Tuning a minibinder against a Providencia YbaY family lipoprotein

The target was a YbaY family lipoprotein from Providencia.

Target sequence: MSYFTHTPAYNINGNIYSHSYDIPENSTITLSLTSIQQNENNAKSNLDYSFKTKSAGRSIAFTVALPEEFQSKRYTLGMSARIEKDGELIMMSNKLSPIPENMSEVVLLL

Starting binder: EVFRISSSSDATPEEVEEVLRRIAEVVGISLEELKSLLKDYSGSSALLLINPKYGRFLLFFRARKVGEENGKPKYKVMAMVNPEDQ

All structures and outcomes here were computed rather than measured, with each effect judged by comparing predicted interfaces.

With M78G in the starting binder, predicted binding went down. Met78, on the binder's fourth strand, had rested against target Glu88, whereas glycine made no lasting contact. Glycine also tends to destabilize strands, which may have added to the cost.

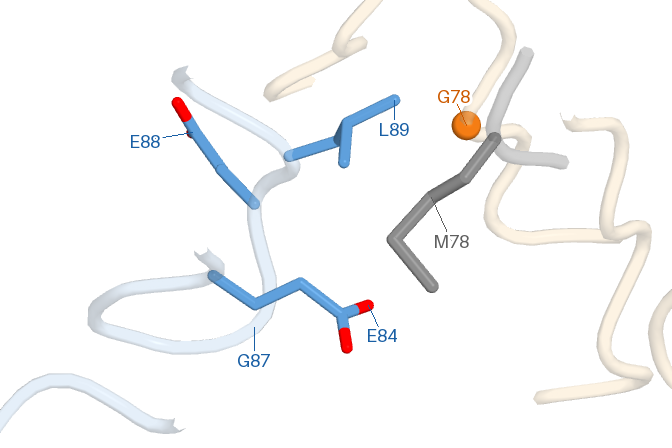
M78G, with the old side chain in gray, the new residue in orange and target Glu84, Gly87, Glu88 and Leu89 in blue. Here and below, any dashes link polar atoms that lie close in one sampled model; only those that persist from model to model count as bonds in the text.

In the L37Q+L48I variant, the modelled hold on the target was far weaker. On the binder's second strand, Ile48 still touched target Leu96 but lost leucine's backbone hydrogen bond to target Ala43, and binder Ala46 came unpaired from target Ser45. Gln37, on the second helix, gave up a faint contact with target Asn42. Disrupted strand pairing was a plausible cause, though either substitution could have been responsible.

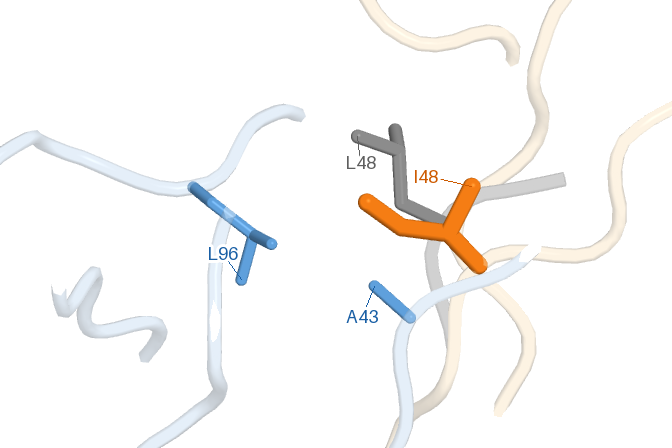
L48I beside target Ala43 and Leu96.

F60Y was unfavorable for predicted binding. Phe60, on the binder's third strand, had nestled against target Arg82, Leu89 and Met92, and tyrosine kept only Arg82 and Leu89. Its added hydroxyl may have been a poor match for this partly greasy patch.

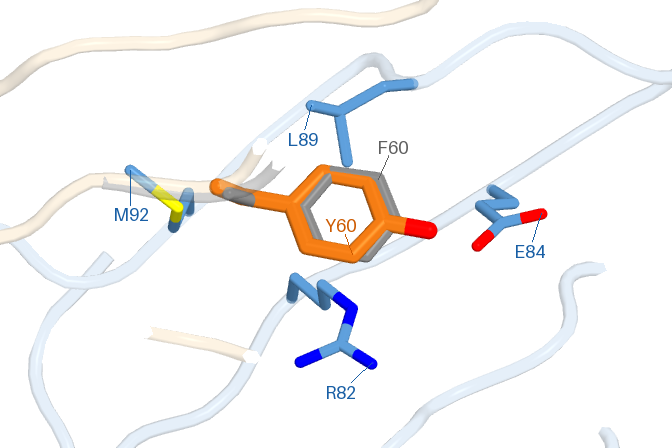
F60Y among target Arg82, Glu84, Leu89 and Met92.

Making L48Y+E84F lowered predicted binding. Binder Tyr48 retained leucine's contacts and also reached target Ile36, while Phe84, in a binder loop, added target Asn94 to glutamate's contact with target Lys95. The larger rings touched more of the target, so the contacts did not readily explain the decline.

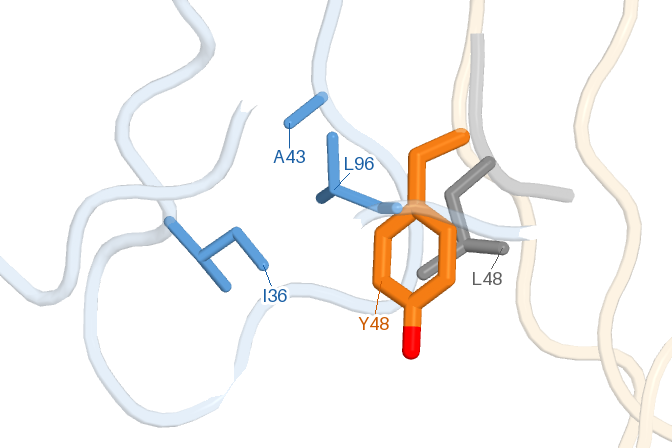
L48Y with target Ile36, Ala43 and Leu96.

In the S6N+A46Q variant, the computed hold was stronger, and this became the working design. Ser6, on the binder's first strand, had lacked a stable partner, but asparagine lay against target Glu88 and Leu89 and hydrogen-bonded to the latter's backbone. Binder Gln46 kept alanine's backbone pairing with target Ser45 and added a hydrogen bond to target Ser80. Both longer polar side chains seemed to bridge gaps, although neither was tested alone.

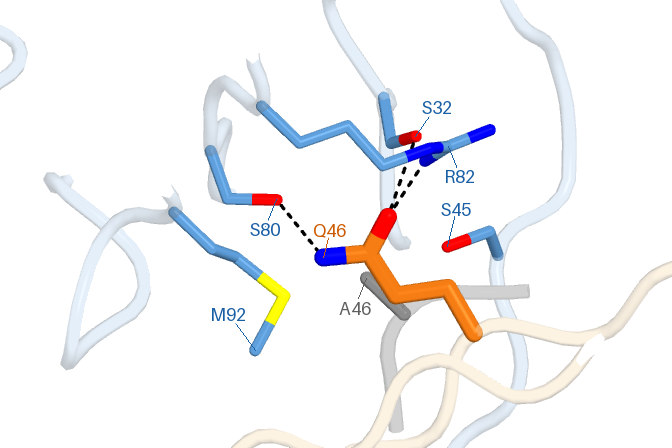
A46Q near target Ser32, Ser45, Ser80, Arg82 and Met92.

S44G was favorable for predicted binding and joined the working design. Neither serine nor glycine at this binder loop position made a persistent target contact. Nearby, binder Gln46 settled against target Ser45, while binder Phe60 lost target Met92. The benefit was probably indirect, perhaps because glycine let the loop turn more easily.

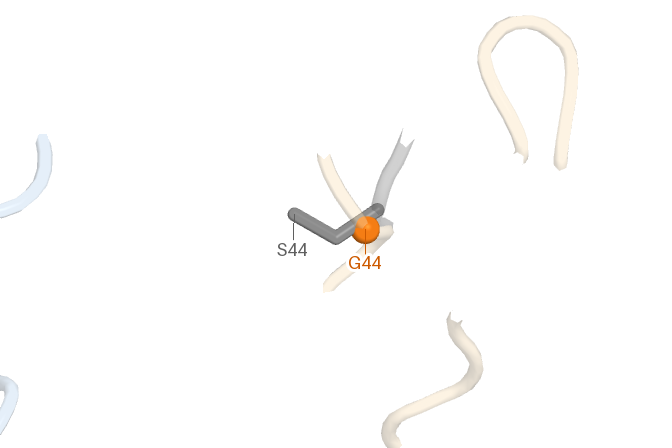
S44G, with no target residue close enough to be drawn.

When L47F+I50L was added, predicted binding fell. Both sat on the binder's second strand. Leu47 had touched target Ala43 and Lys44, but phenylalanine kept only Lys44. Leu50 reproduced isoleucine's contacts with target Asn41 and Asn42. That hinted at a poorer fit for the ring, without isolating it as the cause.

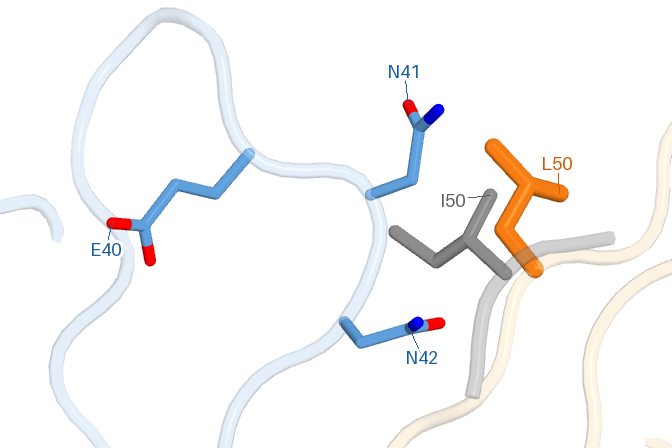
I50L alongside target Glu40, Asn41 and Asn42.

In the N82D+E84D variant, the expected hold was far weaker, and the binder could not be placed reliably on the target. Binder Asn82, on the fourth strand, had hydrogen-bonded to target Asn94 and the backbone of target Met92 and Ser93, while binder Glu84 had leaned on target Lys95. Aspartate lacks asparagine's hydrogen-bond donor, a possible explanation that this double substitution could not confirm.

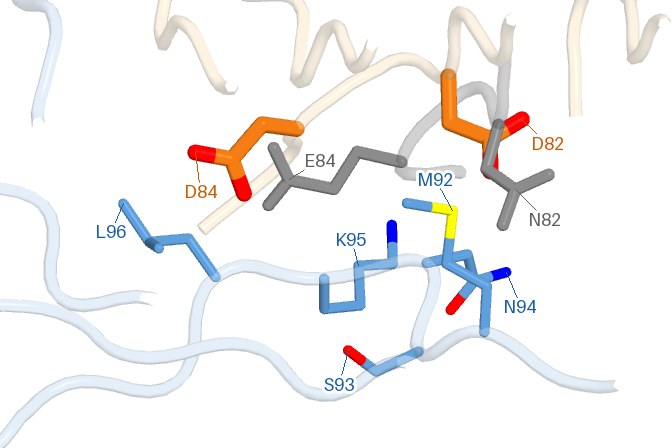
N82D+E84D by the target stretch from Met92 to Leu96.

L59F+F60H was strongly unfavorable for modelled binding. On the binder's third strand, position 59 only grazed target Met92 before and after. His60 kept phenylalanine's contacts with target Arg82 and Leu89 and even hydrogen-bonded to the arginine. The contacts left the large drop unexplained, though a more polar ring or crowding within the binder might have contributed.

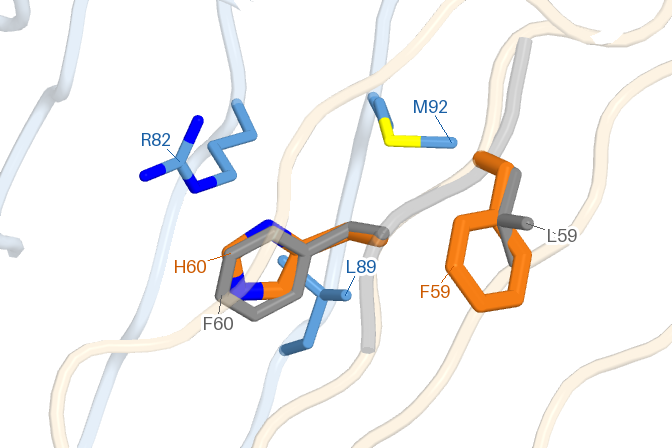
L59F+F60H next to target Arg82, Leu89 and Met92.

With L48V+Q86A, predicted binding went down. Binder Val48 preserved leucine's contacts with target Ala43 and Leu96, and the terminal Ala86 brushed target Asn94 where glutamine had no regular partner. Binder Leu58 lost target Leu96 and gained Met92, suggesting a less suitable arrangement of the neighboring nonpolar side chains.

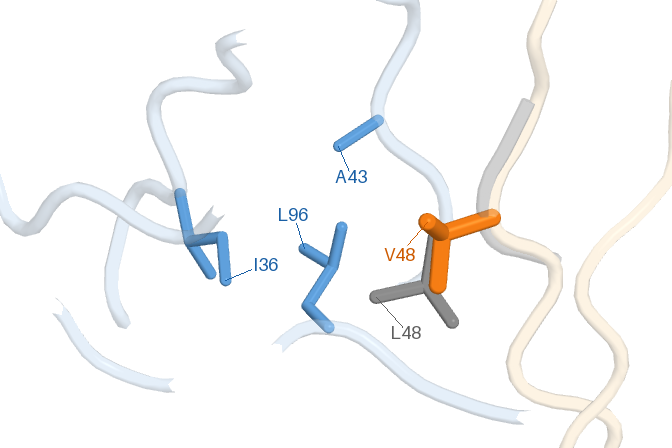
L48V with target Ile36, Ala43 and Leu96.

The L59Y+A79S variant had a far weaker predicted hold, with no trustworthy arrangement of the complex. Binder Leu59 and Ala79, on the third and fourth strands, had only skimmed target Met92 and Leu89, respectively. Adding hydroxyl groups there may therefore have disturbed the binder's own core.

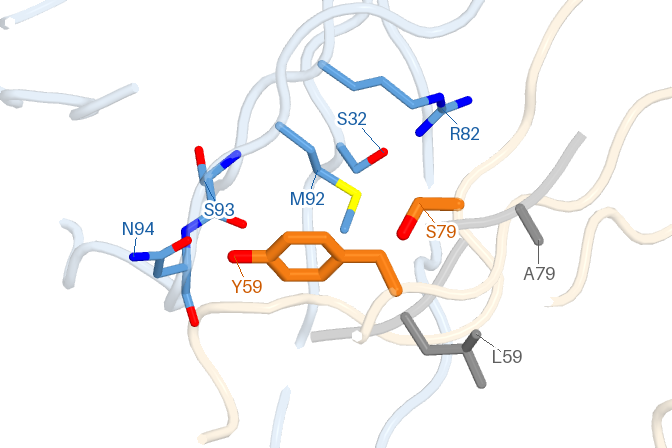
L59Y+A79S laid onto the earlier design's pose, near target Ser32, Arg82, Met92, Ser93 and Asn94.

M78N+P83R was favorable for computed binding, and both substitutions were carried forward. On the binder's fourth strand, Met78 had by now been lying against target Glu84, Glu88 and Leu89. Asparagine exchanged that packing for a hydrogen bond to the backbone of target Gly87. Binder Arg83, like proline, hardly reached target Asn94, while binder Arg4 regained a hydrogen bond to the backbone of target Ile90. Either the new bonding or relief of proline's backbone constraint could have helped.

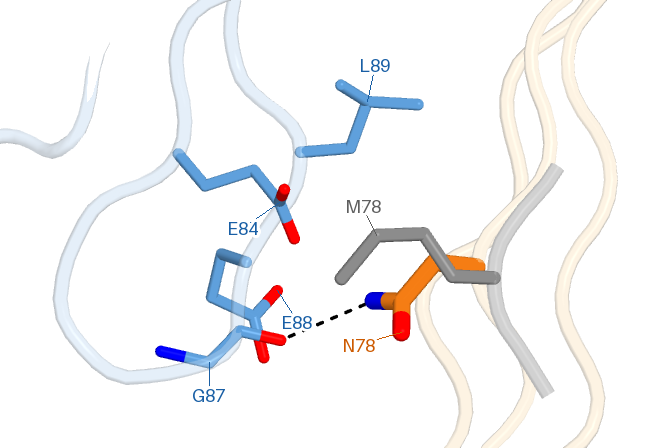
M78N beside target Glu84, Gly87, Glu88 and Leu89.

Adding L47E+L59V reduced predicted binding. Binder Glu47 left leucine's partners, target Ala43 and Lys44, for hydrogen bonds to target Ser32 and Ser80 and a salt bridge with target Arg82. It also took over the backbone pairing with target Ser45 from binder Gln46, while binder Val59 lost a marginal contact with target Met92. The second strand appeared to have slipped, perhaps costing more than the new bonds repaid.

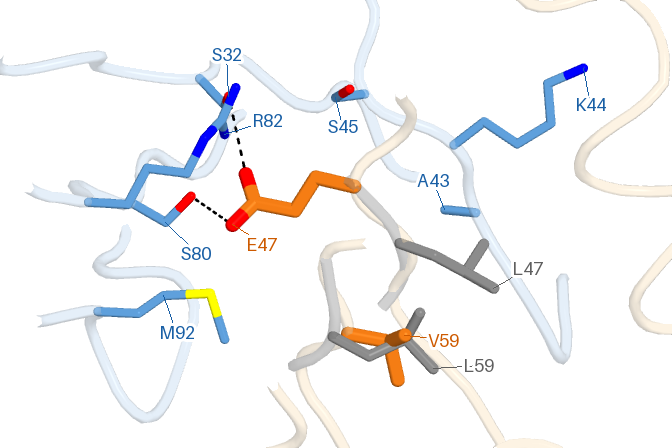
L47E+L59V among target Ser32, Ala43, Lys44, Ser45, Ser80, Arg82 and Met92.

In the I50A+L58K variant, the modelled hold was weaker. Binder Ala50 still hydrogen-bonded to target Asn41 but lacked isoleucine's packing and backbone pairing there. On the third strand, Leu58 had covered target Ser93 through Leu96, whereas lysine reached only Asn94 and Lys95. Less nonpolar coverage at either site could have explained the result.

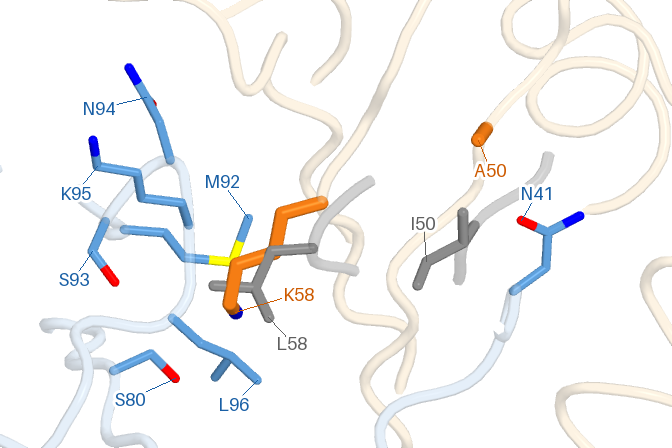
I50A+L58K with target Asn41, Ser80 and Met92 through Leu96.

K76Q was roughly neutral for predicted binding and was not kept. On the binder's fourth strand, lysine's salt bridge with target Glu88 gave way to a hydrogen bond from glutamine to the backbone of target Gly87, apparently an even trade.

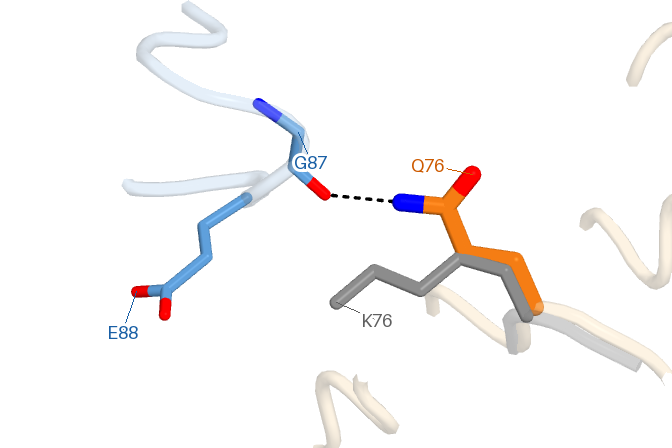
K76Q near target Gly87 and Glu88.

With R62W+E84Y, predicted binding dropped sharply. Arg62, on the binder's third strand, had formed a salt bridge with target Glu84, but uncharged tryptophan only brushed that residue and target Gly87. The binder's own position 84 stayed against target Lys95 as tyrosine. Binder Asn6 also lost target Glu88 and Leu89, so the damage may have extended beyond the missing charge pair.

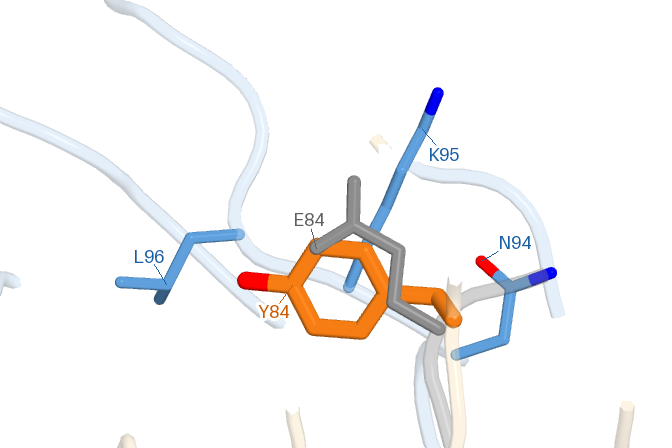
E84Y beside target Asn94, Lys95 and Leu96.

In the L58E variant, the computed hold was weaker. Binder Glu58 still touched target Asn94, Lys95 and Leu96, lost Ser93 and gained a hydrogen bond to target Ser80. Meanwhile, binder Leu48 parted from target Leu96. As with lysine earlier, a charge seemed ill suited to this cluster of leucines.

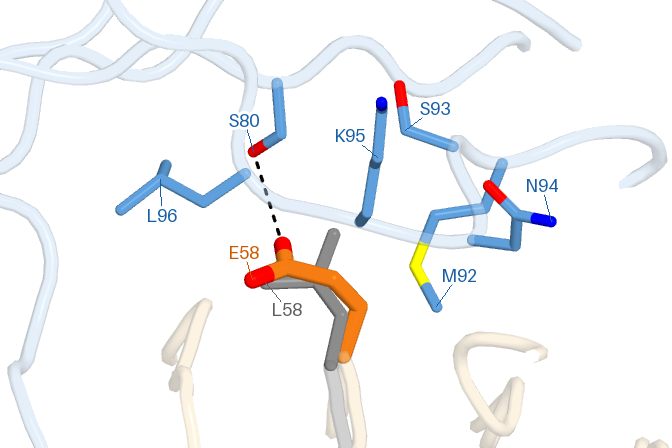
L58E with target Ser80 and Met92 through Leu96.

L37F+E84L was strongly unfavorable for predicted binding. Binder Leu37 had been resting against target Asn42, whereas phenylalanine only grazed it and target Lys44. Binder Leu84 kept target Lys95 and gained Asn94, which binder Leu58 lost. Extra bulk on the helix or removal of a negative charge near the target's Lys95 might have been responsible.

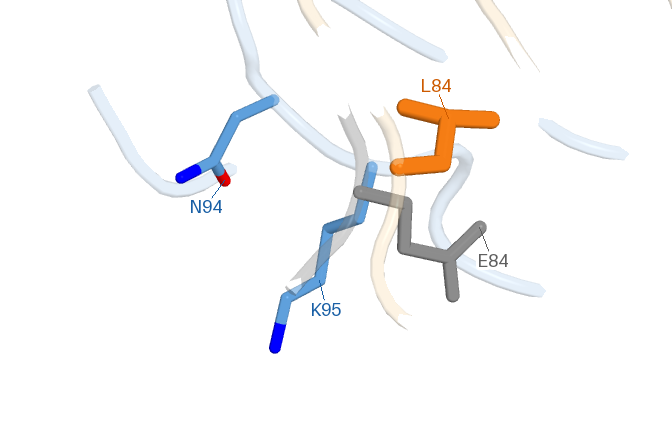
E84L next to target Asn94 and Lys95.

The best design overall was S6N+S44G+A46Q+M78N+P83R. Its predicted binding was far better than the starting binder's, and its interface was modelled with confidence.

Final binder: EVFRINSSSDATPEEVEEVLRRIAEVVGISLEELKSLLKDYSGGSQLLLINPKYGRFLLFFRARKVGEENGKPKYKVNAMVNREDQ

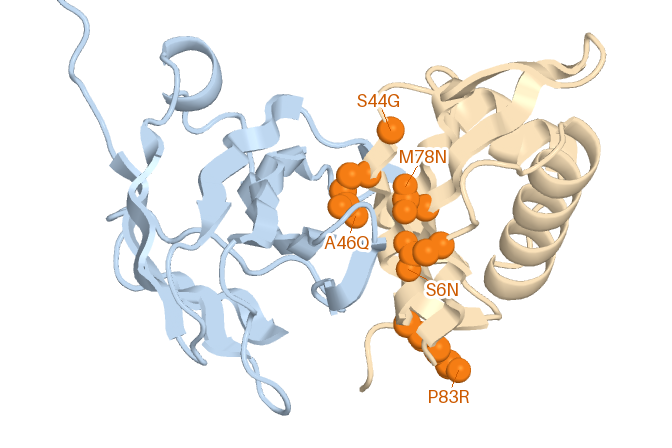
The whole final complex, with the target in pale blue, the binder in pale orange and side chains that differ from the start as orange spheres.

The predictions favored a binder that paired its second strand with the target, joining the backbones of binder Gln46, Leu48 and Ile50 to target Ser45, Ala43 and Asn41. Nonpolar side chains surrounded that seam: binder Leu47 against target Ala43 and Lys44, binder Leu48 and Leu58 against target Leu96, and binder Phe60 and Met80 against target Leu89. Neutral amides suited binder positions 6, 46, 78 and 82, with the asparagines bonding to the target's backbone. Glycine was preferred at binder position 44. Binder Arg62 supplied a positive partner for target Glu84, while the charge on binder Lys76 appeared replaceable.

On the binder, the predictions argued most directly against glycine at 78, tyrosine at 60 and glutamate at 58. Paired substitutions suggested, less certainly, avoiding replacements for Leu37, Leu47, Leu48, Ile50, Leu59, Arg62, Asn82 and Glu84. New contacts tended not to improve predicted binding when they came at the expense of the existing strand pairing or leucine packing.